# Side-chain substitutions in a minibinder for a Pseudomonas DUF4303 protein

The target is a DUF4303 domain-containing protein from Pseudomonas, possibly a single domain of it: MVVFDAAEFHRRVVAASRQAIAKFIMQMPESEVCGFALYSDSDATSLSASFNCKTHLAKMQAEFPEDPVYFKWSPGEWSHEGFGEEFFTDISEDMRRSCQSVPEGPDFKQYRDAVFGLCVDALKELRQTELAGAIFAFSVTDSLDPETEIHWIRDINCPSQAAEFERWIVQQ

The starting design is a minibinder of 66 residues: MRFRKLILRIEKLVEYLINNAGALSEFQKDFYIGRIAYYKGMLIEYLINHYFGDDDDDDDFFRRRR

Structure prediction before any mutation:
Amino acid sequence: MVVFDAAEFHRRVVAASRQAIAKFIMQMPESEVCGFALYSDSDATSLSASFNCKTHLAKMQAEFPEDPVYFKWSPGEWSHEGFGEEFFTDISEDMRRSCQSVPEGPDFKQYRDAVFGLCVDALKELRQTELAGAIFAFSVTDSLDPETEIHWIRDINCPSQAAEFERWIVQQ
Amino acid sequence: MRFRKLILRIEKLVEYLINNAGALSEFQKDFYIGRIAYYKGMLIEYLINHYFGDDDDDDDFFRRRR
């Protein structure tokens, strides 16, 4: 059984993300931002943000013209991976401690899925008010679960944006 | 291009660590070091398969963001 304050975690993730976004658009025109993501690992030990810019996306798609959708939807390929990491320090420390304290097995899976779900919910909330037109994603850096990834992208983004990813991933 | 994509990913993460190490907590540094090690492992596996084994054209890794 995992016990943590889900509402507080959600609020902290939204607040940290808003701080990262505010800092980013102080140095980058908001119209250049085409992607925002939160990402973690399969053990939910840390939370980080990634930003993508239209200029960077265009450059990568020109360099690798055979795989344009991959570069659009893969936060690890984005222009500013890890931007605003300082706003996530306390969240990540708490996640690491929780990861170390939760027994392996069903309880850990329940904890991890809850954390990931709260991050997805935070992205859904942020999308309503932040970075109009950008795609939003949650990523697990060492996981290969395309069915879960499709579900998250569909849940977070508008149907027209999500359809692009869905068409691409089923052709893989 | 799988090899080139892995090289570019590793270079990006190393540069990030160099430029940001002073601002990162120990847990955050461990997270990025682990990602670098993960991609280095994939690079080594690619080279072994290319020169000593199967014809490896598994683009699924990059498409699934492993």
């Amino acid at each position: 059984m995992v016990v943590f304050d889900a509402a507080e975690f959600h609020r902290r993730v939204v607040a940290a993300s808003r701080q990262a976004i505010a800092k980013f658009i102080m140095q980058m025109p908001e119209s250049e931002v085409c992607g925002f993501a939160l990402y973690s690992d399969s053990d939910a030990t840390s939370l980080s943000a990634s930003f993508n810019c239209k200029t960077h996306l265009a450059k990568m798609q020109a360099e690798f013209p055979e795989d344009p959708v991959y570069f659009k939807w893969s936060p690890g390929e984005w222009s500013h991976e890890g931007f605003g990491e300082e706003f996530f320090t306390d969240i990540s420390e708490d996640m690491r401690r929780s990861c170390q304290s939760v027994p392996e097995g069903p309880d850990f899976k329940q904890y991890r899925d809850a954390v990931f779900g709260l991050c997805v919910d935070a992205l859904k909330e942020l999308r309503q008010t932040e970075l109009a037109g950008a795609i939003f994603a949650f990523s697990v850096t060492d996981s290969l679960d395309p069915e879960t990834e499709i579900h998250w992208i569909r849940d977070i983004n508008c149907p027209s944006q999500a359809a692009e990813f869905e068409r691409w991933i089923v052709q893989q | 291009m799988r090899f080139r994509k892995l090289i570019l990913r590793i270079e990006k993460l190393v540069e990030y660590l160099i430029n940001n190490a002073g601002a990162l907590s120990e847990f955050q540094k461990d997270f990025y070091i682990g990602r670098i090690a993960y991609y280095k492992g994939m690079l080594i596996e690619y080279l072994i398969n290319h020169y000593f084994g199967d014809d490896d054209d598994d683009d699924d890794f990059f498409r699934r963001r492993r």

The site spans helices, strands and loops of the target. It offers aromatic side chains such as Y39, F64, Y70 and W168, acidic ones such as E63, E77, E81 and E85, and the basic R96. All structures and outcomes here are computed, and none has been checked by experiment.

Each design is made from the best one so far, the current lead, and compared with it. The starting design, which has no reliable pose on the target, is the first lead. Substitutions always refer to the binder.

## 1. M1N + Y16N + R66F

Asparagine replaces the N-terminal methionine and a helix 1 tyrosine, and phenylalanine replaces the C-terminal arginine. No contacts can be assigned to the old residues. The modelled interaction gets weaker. The pose remains uncertain, so the loss cannot be traced to any one substitution.

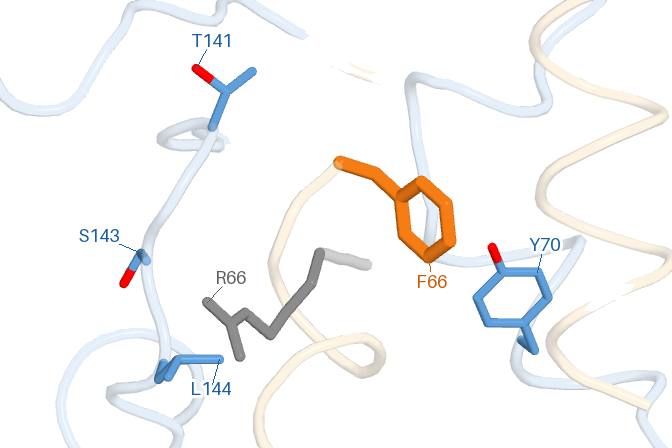
Binder R66F near target Y70, T141, S143 and L144, with the old side chain gray, the new one orange and target residues blue. Throughout, dashed lines are the polar contacts of just the one model drawn; the text counts only contacts that most of the models share.

## 2. L13F

L13, in helix 1, has no established partner, and the substitution trades its branched side chain for a larger, flat ring. This is predicted to be deleterious. No dependable contacts emerge to explain why, though the ring may fit poorly within the binder itself.

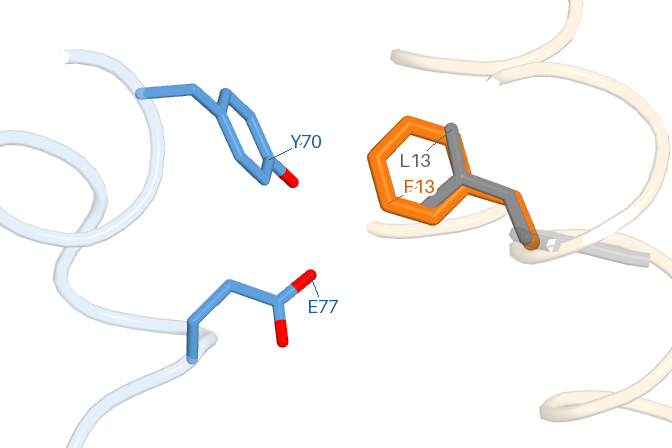
L13F with target Y70 and E77, the old binder laid onto the new pose.

## 3. L24M + R64K

Loop residue L24 stays hydrophobic and helix 3 residue R64 stays positive; neither has known contacts. The pair is predicted to destabilize the complex, whose arrangement is still unresolved. Even conservative exchanges alter shape and hydrogen-bonding capacity, but the cause here is unclear.

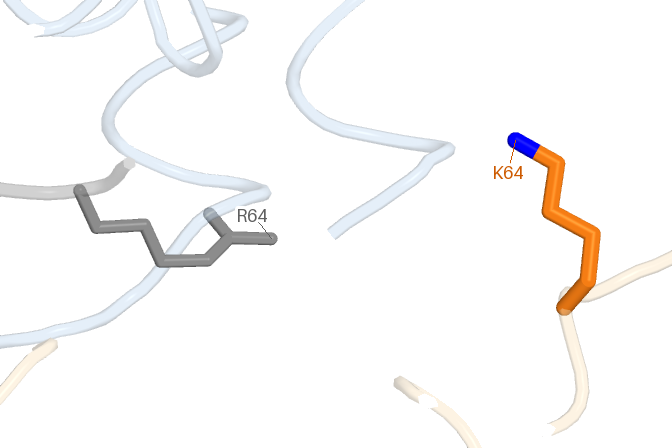
R64K, the old binder laid onto the new pose, with no target residue near enough to draw.

## 4. R35L + R65M

Arginines in helices 2 and 3, both without assigned partners, become hydrophobic. The result is a weaker modelled interaction, again without a settled pose. Losing positive charge could matter against an acidic target, although the two substitutions cannot be separated here.

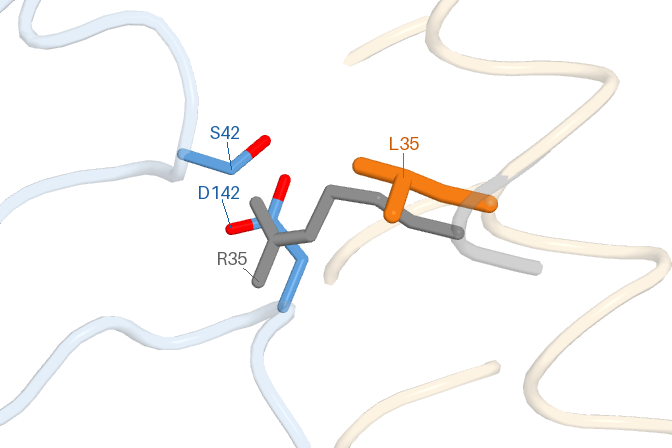
R35L with target S42 and D142, the old binder laid onto the new pose.

## 5. F31Y + R63M

F31 in helix 2 gains a hydroxyl, and R63 in helix 3 loses its charge. What either originally touches is unknown. Together they are predicted to be deleterious, and no trustworthy interface shows which is responsible.

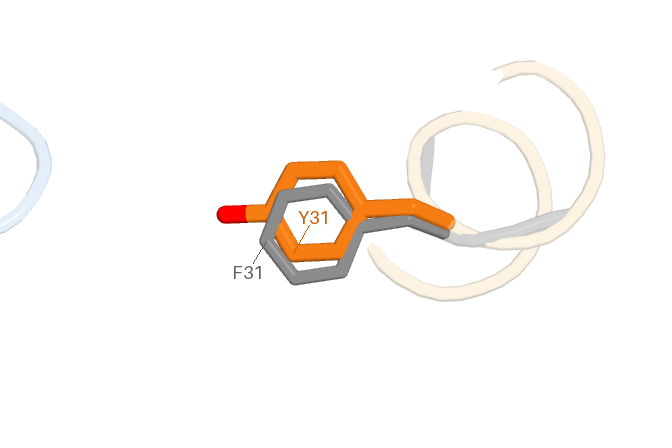
F31Y, the old binder laid onto the new pose, with no target residue within drawing range.

## 6. R35L

Here the helix 2 arginine, still without a defined partner, is replaced on its own. The modelled interaction weakens. The pose stays uncertain, but this loss belongs to position 35. Leucine preserves some hydrocarbon surface, which suggests that arginine's charge or reach is what counts.

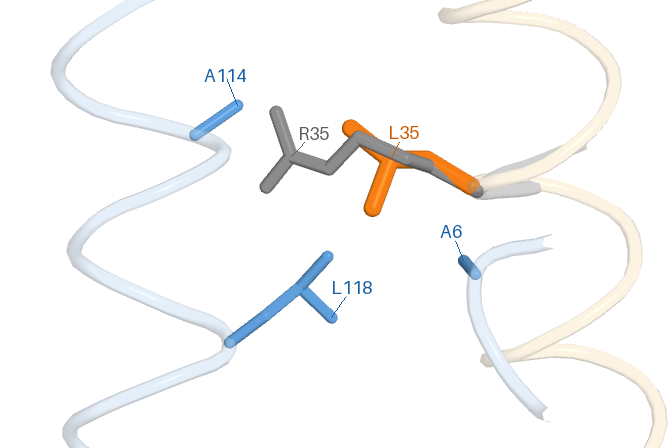
R35L with target A6, A114 and L118, the old binder laid onto the new pose.

## 7. L13F + D30T + Y38N

The ring at position 13 returns, while helix 2 loses an acid and an aromatic side chain. None of the old residues has established contacts. The combination is predicted to destabilize the complex and yields no reliable pose. Since L13F is unfavorable alone, the other substitutions remain hard to judge.

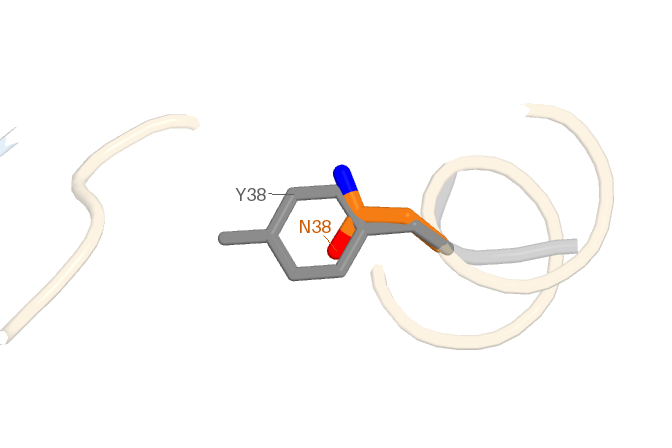
Y38N, the old binder laid onto the new pose, with no target residue close enough to show.

## 8. F27L + F31M + R63K

Two phenylalanines a turn apart on helix 2 become nonaromatic, and R63 becomes lysine, all at positions with undetermined contacts. The modelled interaction is weaker than the current lead's. The binder's placement is still too doubtful to supply a reason.

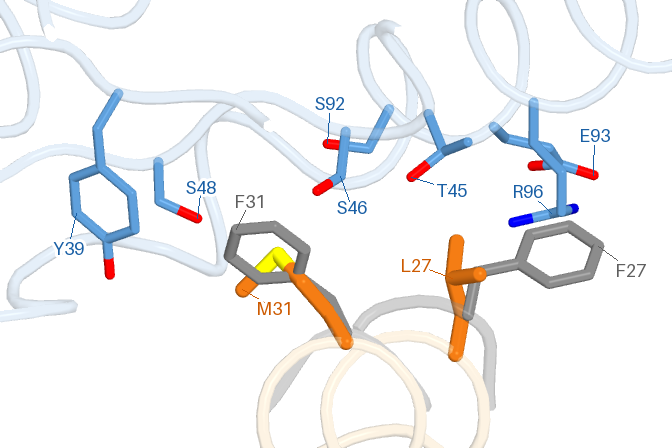
F31M and F27L with target Y39, T45, S46, S48, S92, E93 and R96.

## 9. K5E + L24F + Y32N

The charge at position 5 in helix 1 reverses, loop residue 24 grows, and Y32 in helix 2 loses its ring. The old residues have no assigned contacts. These changes are predicted to be deleterious. Added negative charge may suit an acidic target poorly, but no dependable pose supports that inference.

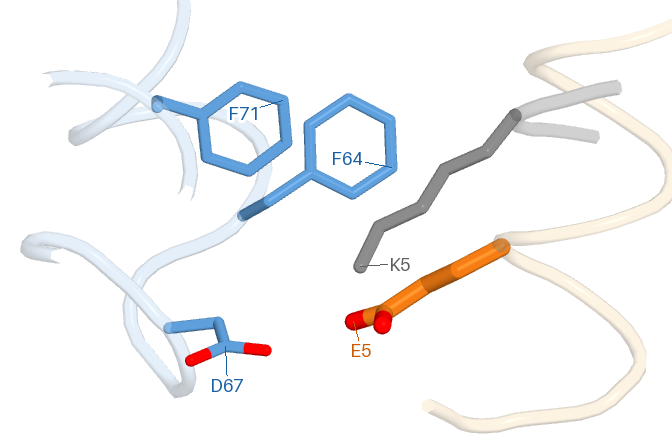
K5E with target F64, D67 and F71.

## 10. A23I

A23, at the end of helix 1 and without a known partner, takes a larger, branched side chain. The modelled interaction gets much stronger, and this design becomes the current lead.

The binder now has a defined pose, yet I23 only grazes target E86, too little to explain so large a gain. Isoleucine may instead help organize the turn into helix 2, positioning other residues for contact.

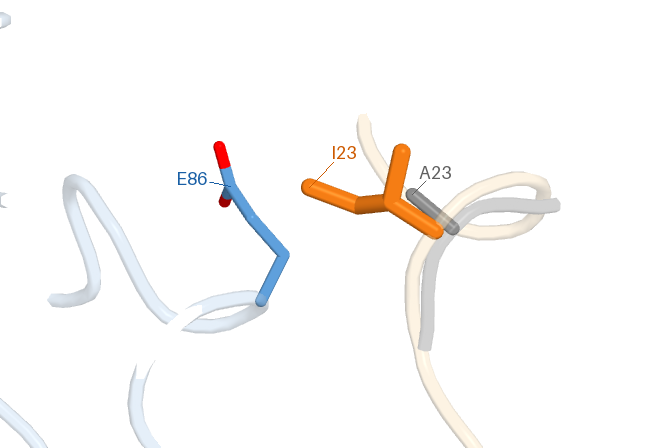
A23I beside target E86.

## 11. N20Q

N20, in helix 1, makes no persistent contact with the target, and glutamine lengthens it by a methylene. The substitution is predicted to destabilize the complex and is dropped. Q20 also finds no lasting partner, so the contacts offer no explanation.

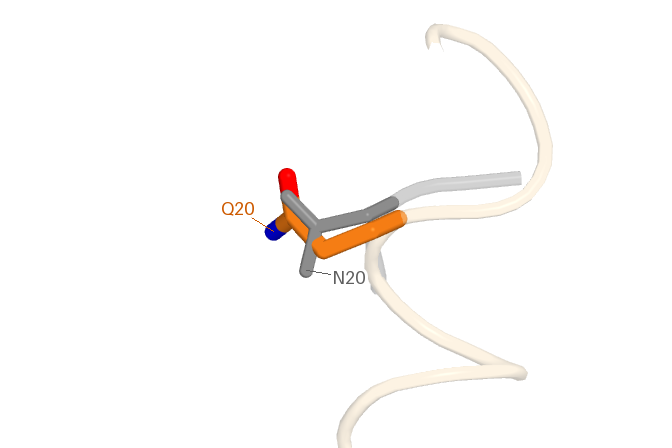
N20Q, with no target residue near enough to draw.

## 12. L8M + F27G + F62I

In the current lead, L8 in helix 1 rests against target F64, and F27 in helix 2 lies against target T45, S46 and R96. F62 in helix 3 has no consistent partner. The three substitutions are predicted to be beneficial, and all are carried forward.

M8 keeps the contact with F64, I62 remains unengaged, and G27 just brushes R96. Elsewhere, binder R35 comes to rest on target Y39. Removing a bulky ring from a polar patch may let helix 2 seat better, although no substitution can be credited individually.

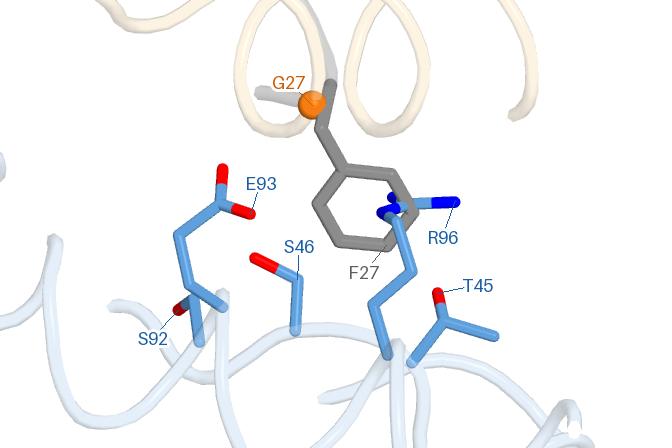
F27G with target T45, S46, S92, E93 and R96.

## 13. K5M + R65M

K5 forms a salt bridge with target D67 and lies against Y70 and F71, while R65 lightly touches target P146. With methionine at both positions, the modelled interaction gets stronger, making this the current lead.

M5 gives up the salt bridge but adds target F64 to its aromatic neighbors, and M65 packs against target Y70. Binder I62 now reaches Y70 and W168, and binder R9 hydrogen-bonds to the backbone of target G76, while binder M1 loses contact with target E66. Flexible, nonpolar methionine plausibly suits this aromatic patch. The gain belongs to the pair in this setting, since R65M also appears in the unfavorable design 4.

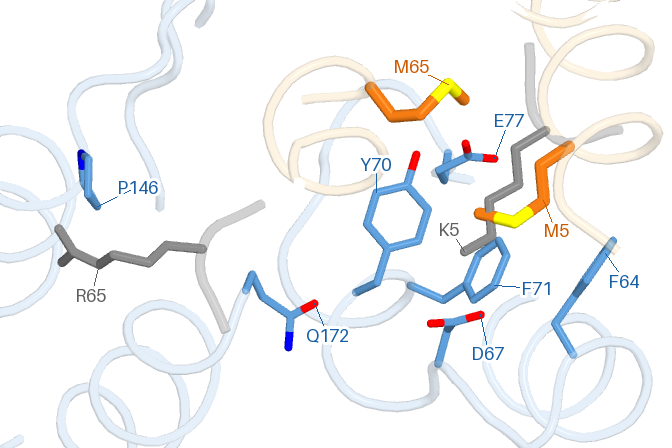
K5M and R65M with target F64, D67, Y70, F71, E77, P146 and Q172.

## 14. G27S + R35E + Y39W

All three substitutions lie in helix 2. G27 hydrogen-bonds through its backbone to target R96. R35 lies against target Y39 and T141 and forms a salt bridge with E81, whereas the binder's own Y39 has no stable contact. The modelled interaction becomes far weaker, and the design is set aside.

No reliable pose survives. Placing glutamate opposite target E81 would turn attraction into repulsion, consistent with the cost of R35L. The other two substitutions may also contribute.

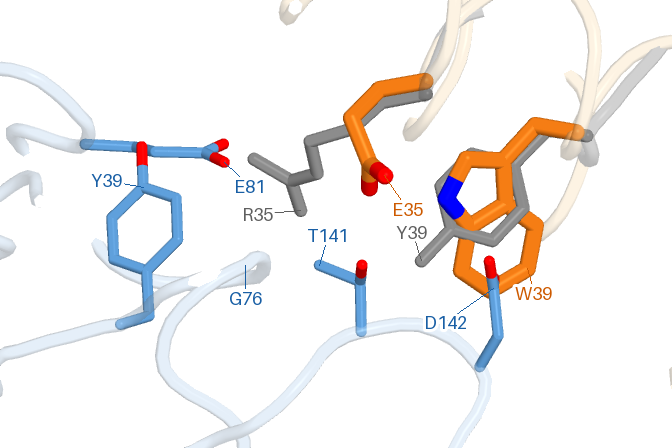
R35E and Y39W with target Y39, G76, E81, T141 and D142, the variant laid onto the earlier design's pose.

## 15. I62F

I62 nestles against target Y70, W168 and Q172, and this substitution restores the original phenylalanine. It is predicted to be about neutral, so the current lead stays.

F62 keeps those partners and adds target D67, but binder M5 and R66 both lose contact with Y70. The larger ring seems to redistribute packing around that tyrosine without improving it.

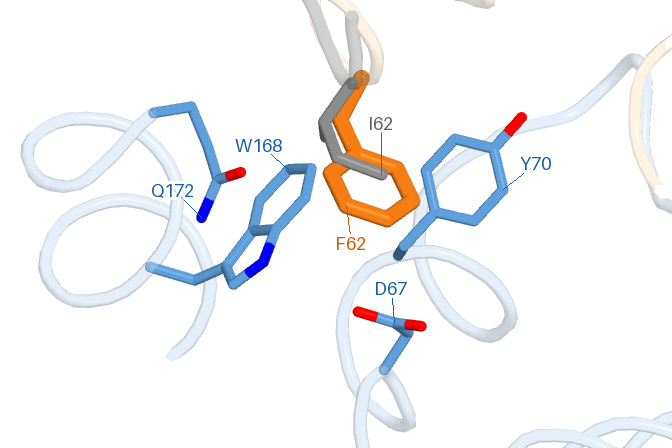
I62F with target D67, Y70, W168 and Q172.

## 16. M1D + L24M + G27S

M1 skims target F64, L24 rests on target E85, and G27 makes its backbone hydrogen bond to target R96. Replacing all three is predicted to destabilize the complex severely.

The defined pose disappears. G27S is shared with design 14, which suggests that even a small side chain may be unwelcome here, but it is never tested alone. L24M also occurs in the unfavorable design 3, and D1 adds negative charge.

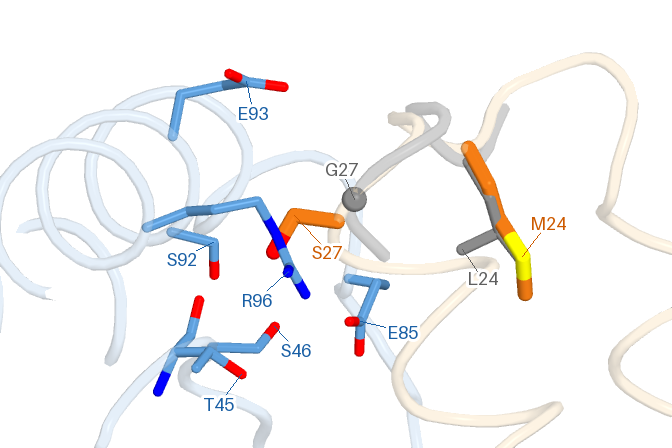
G27S and L24M with target T45, S46, E85, S92, E93 and R96, the variant laid onto the earlier design's pose.

## What the target asks of a binder

Design 13 is the best overall, with a confidently modelled interface and a far stronger predicted interaction than the start. It carries K5M + L8M + A23I + F27G + F62I + R65M.

Its sequence is: MRFRMLIMRIEKLVEYLINNAGILSEGQKDFYIGRIAYYKGMLIEYLINHYFGDDDDDDDFIRRMR

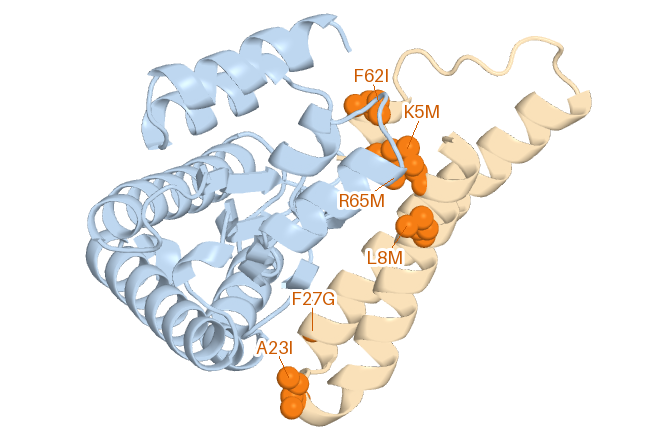
The final complex, with the target pale blue, the binder pale orange and side chains that differ from the start as orange spheres.

The predictions favor nonpolar side chains against the target's aromatic patch of F64, Y70, F71 and W168. Methionines at binder positions 5, 8 and 65 provide them, along with either isoleucine or phenylalanine at 62.

Positive side chains meet the target's acids in the modelled complex: binder R4 pairs with E63, R9 with E77, K12 and R35 with E81, and R66 with E149. Of these, only R35 is tested alone. Binder helix 2 also supplies aromatic residues, with F31 against target Y39, S40, D41 and S46, and Y32 hydrogen-bonded to target Y39, S48 and E85.

Isoleucine at binder position 23 gives the large predicted gain despite minimal contact, and glycine at 27 is favored on less direct evidence. The predictions argue against leucine or an acid at 35, phenylalanine at 13, glutamine at 20 and, more tentatively, serine at 27.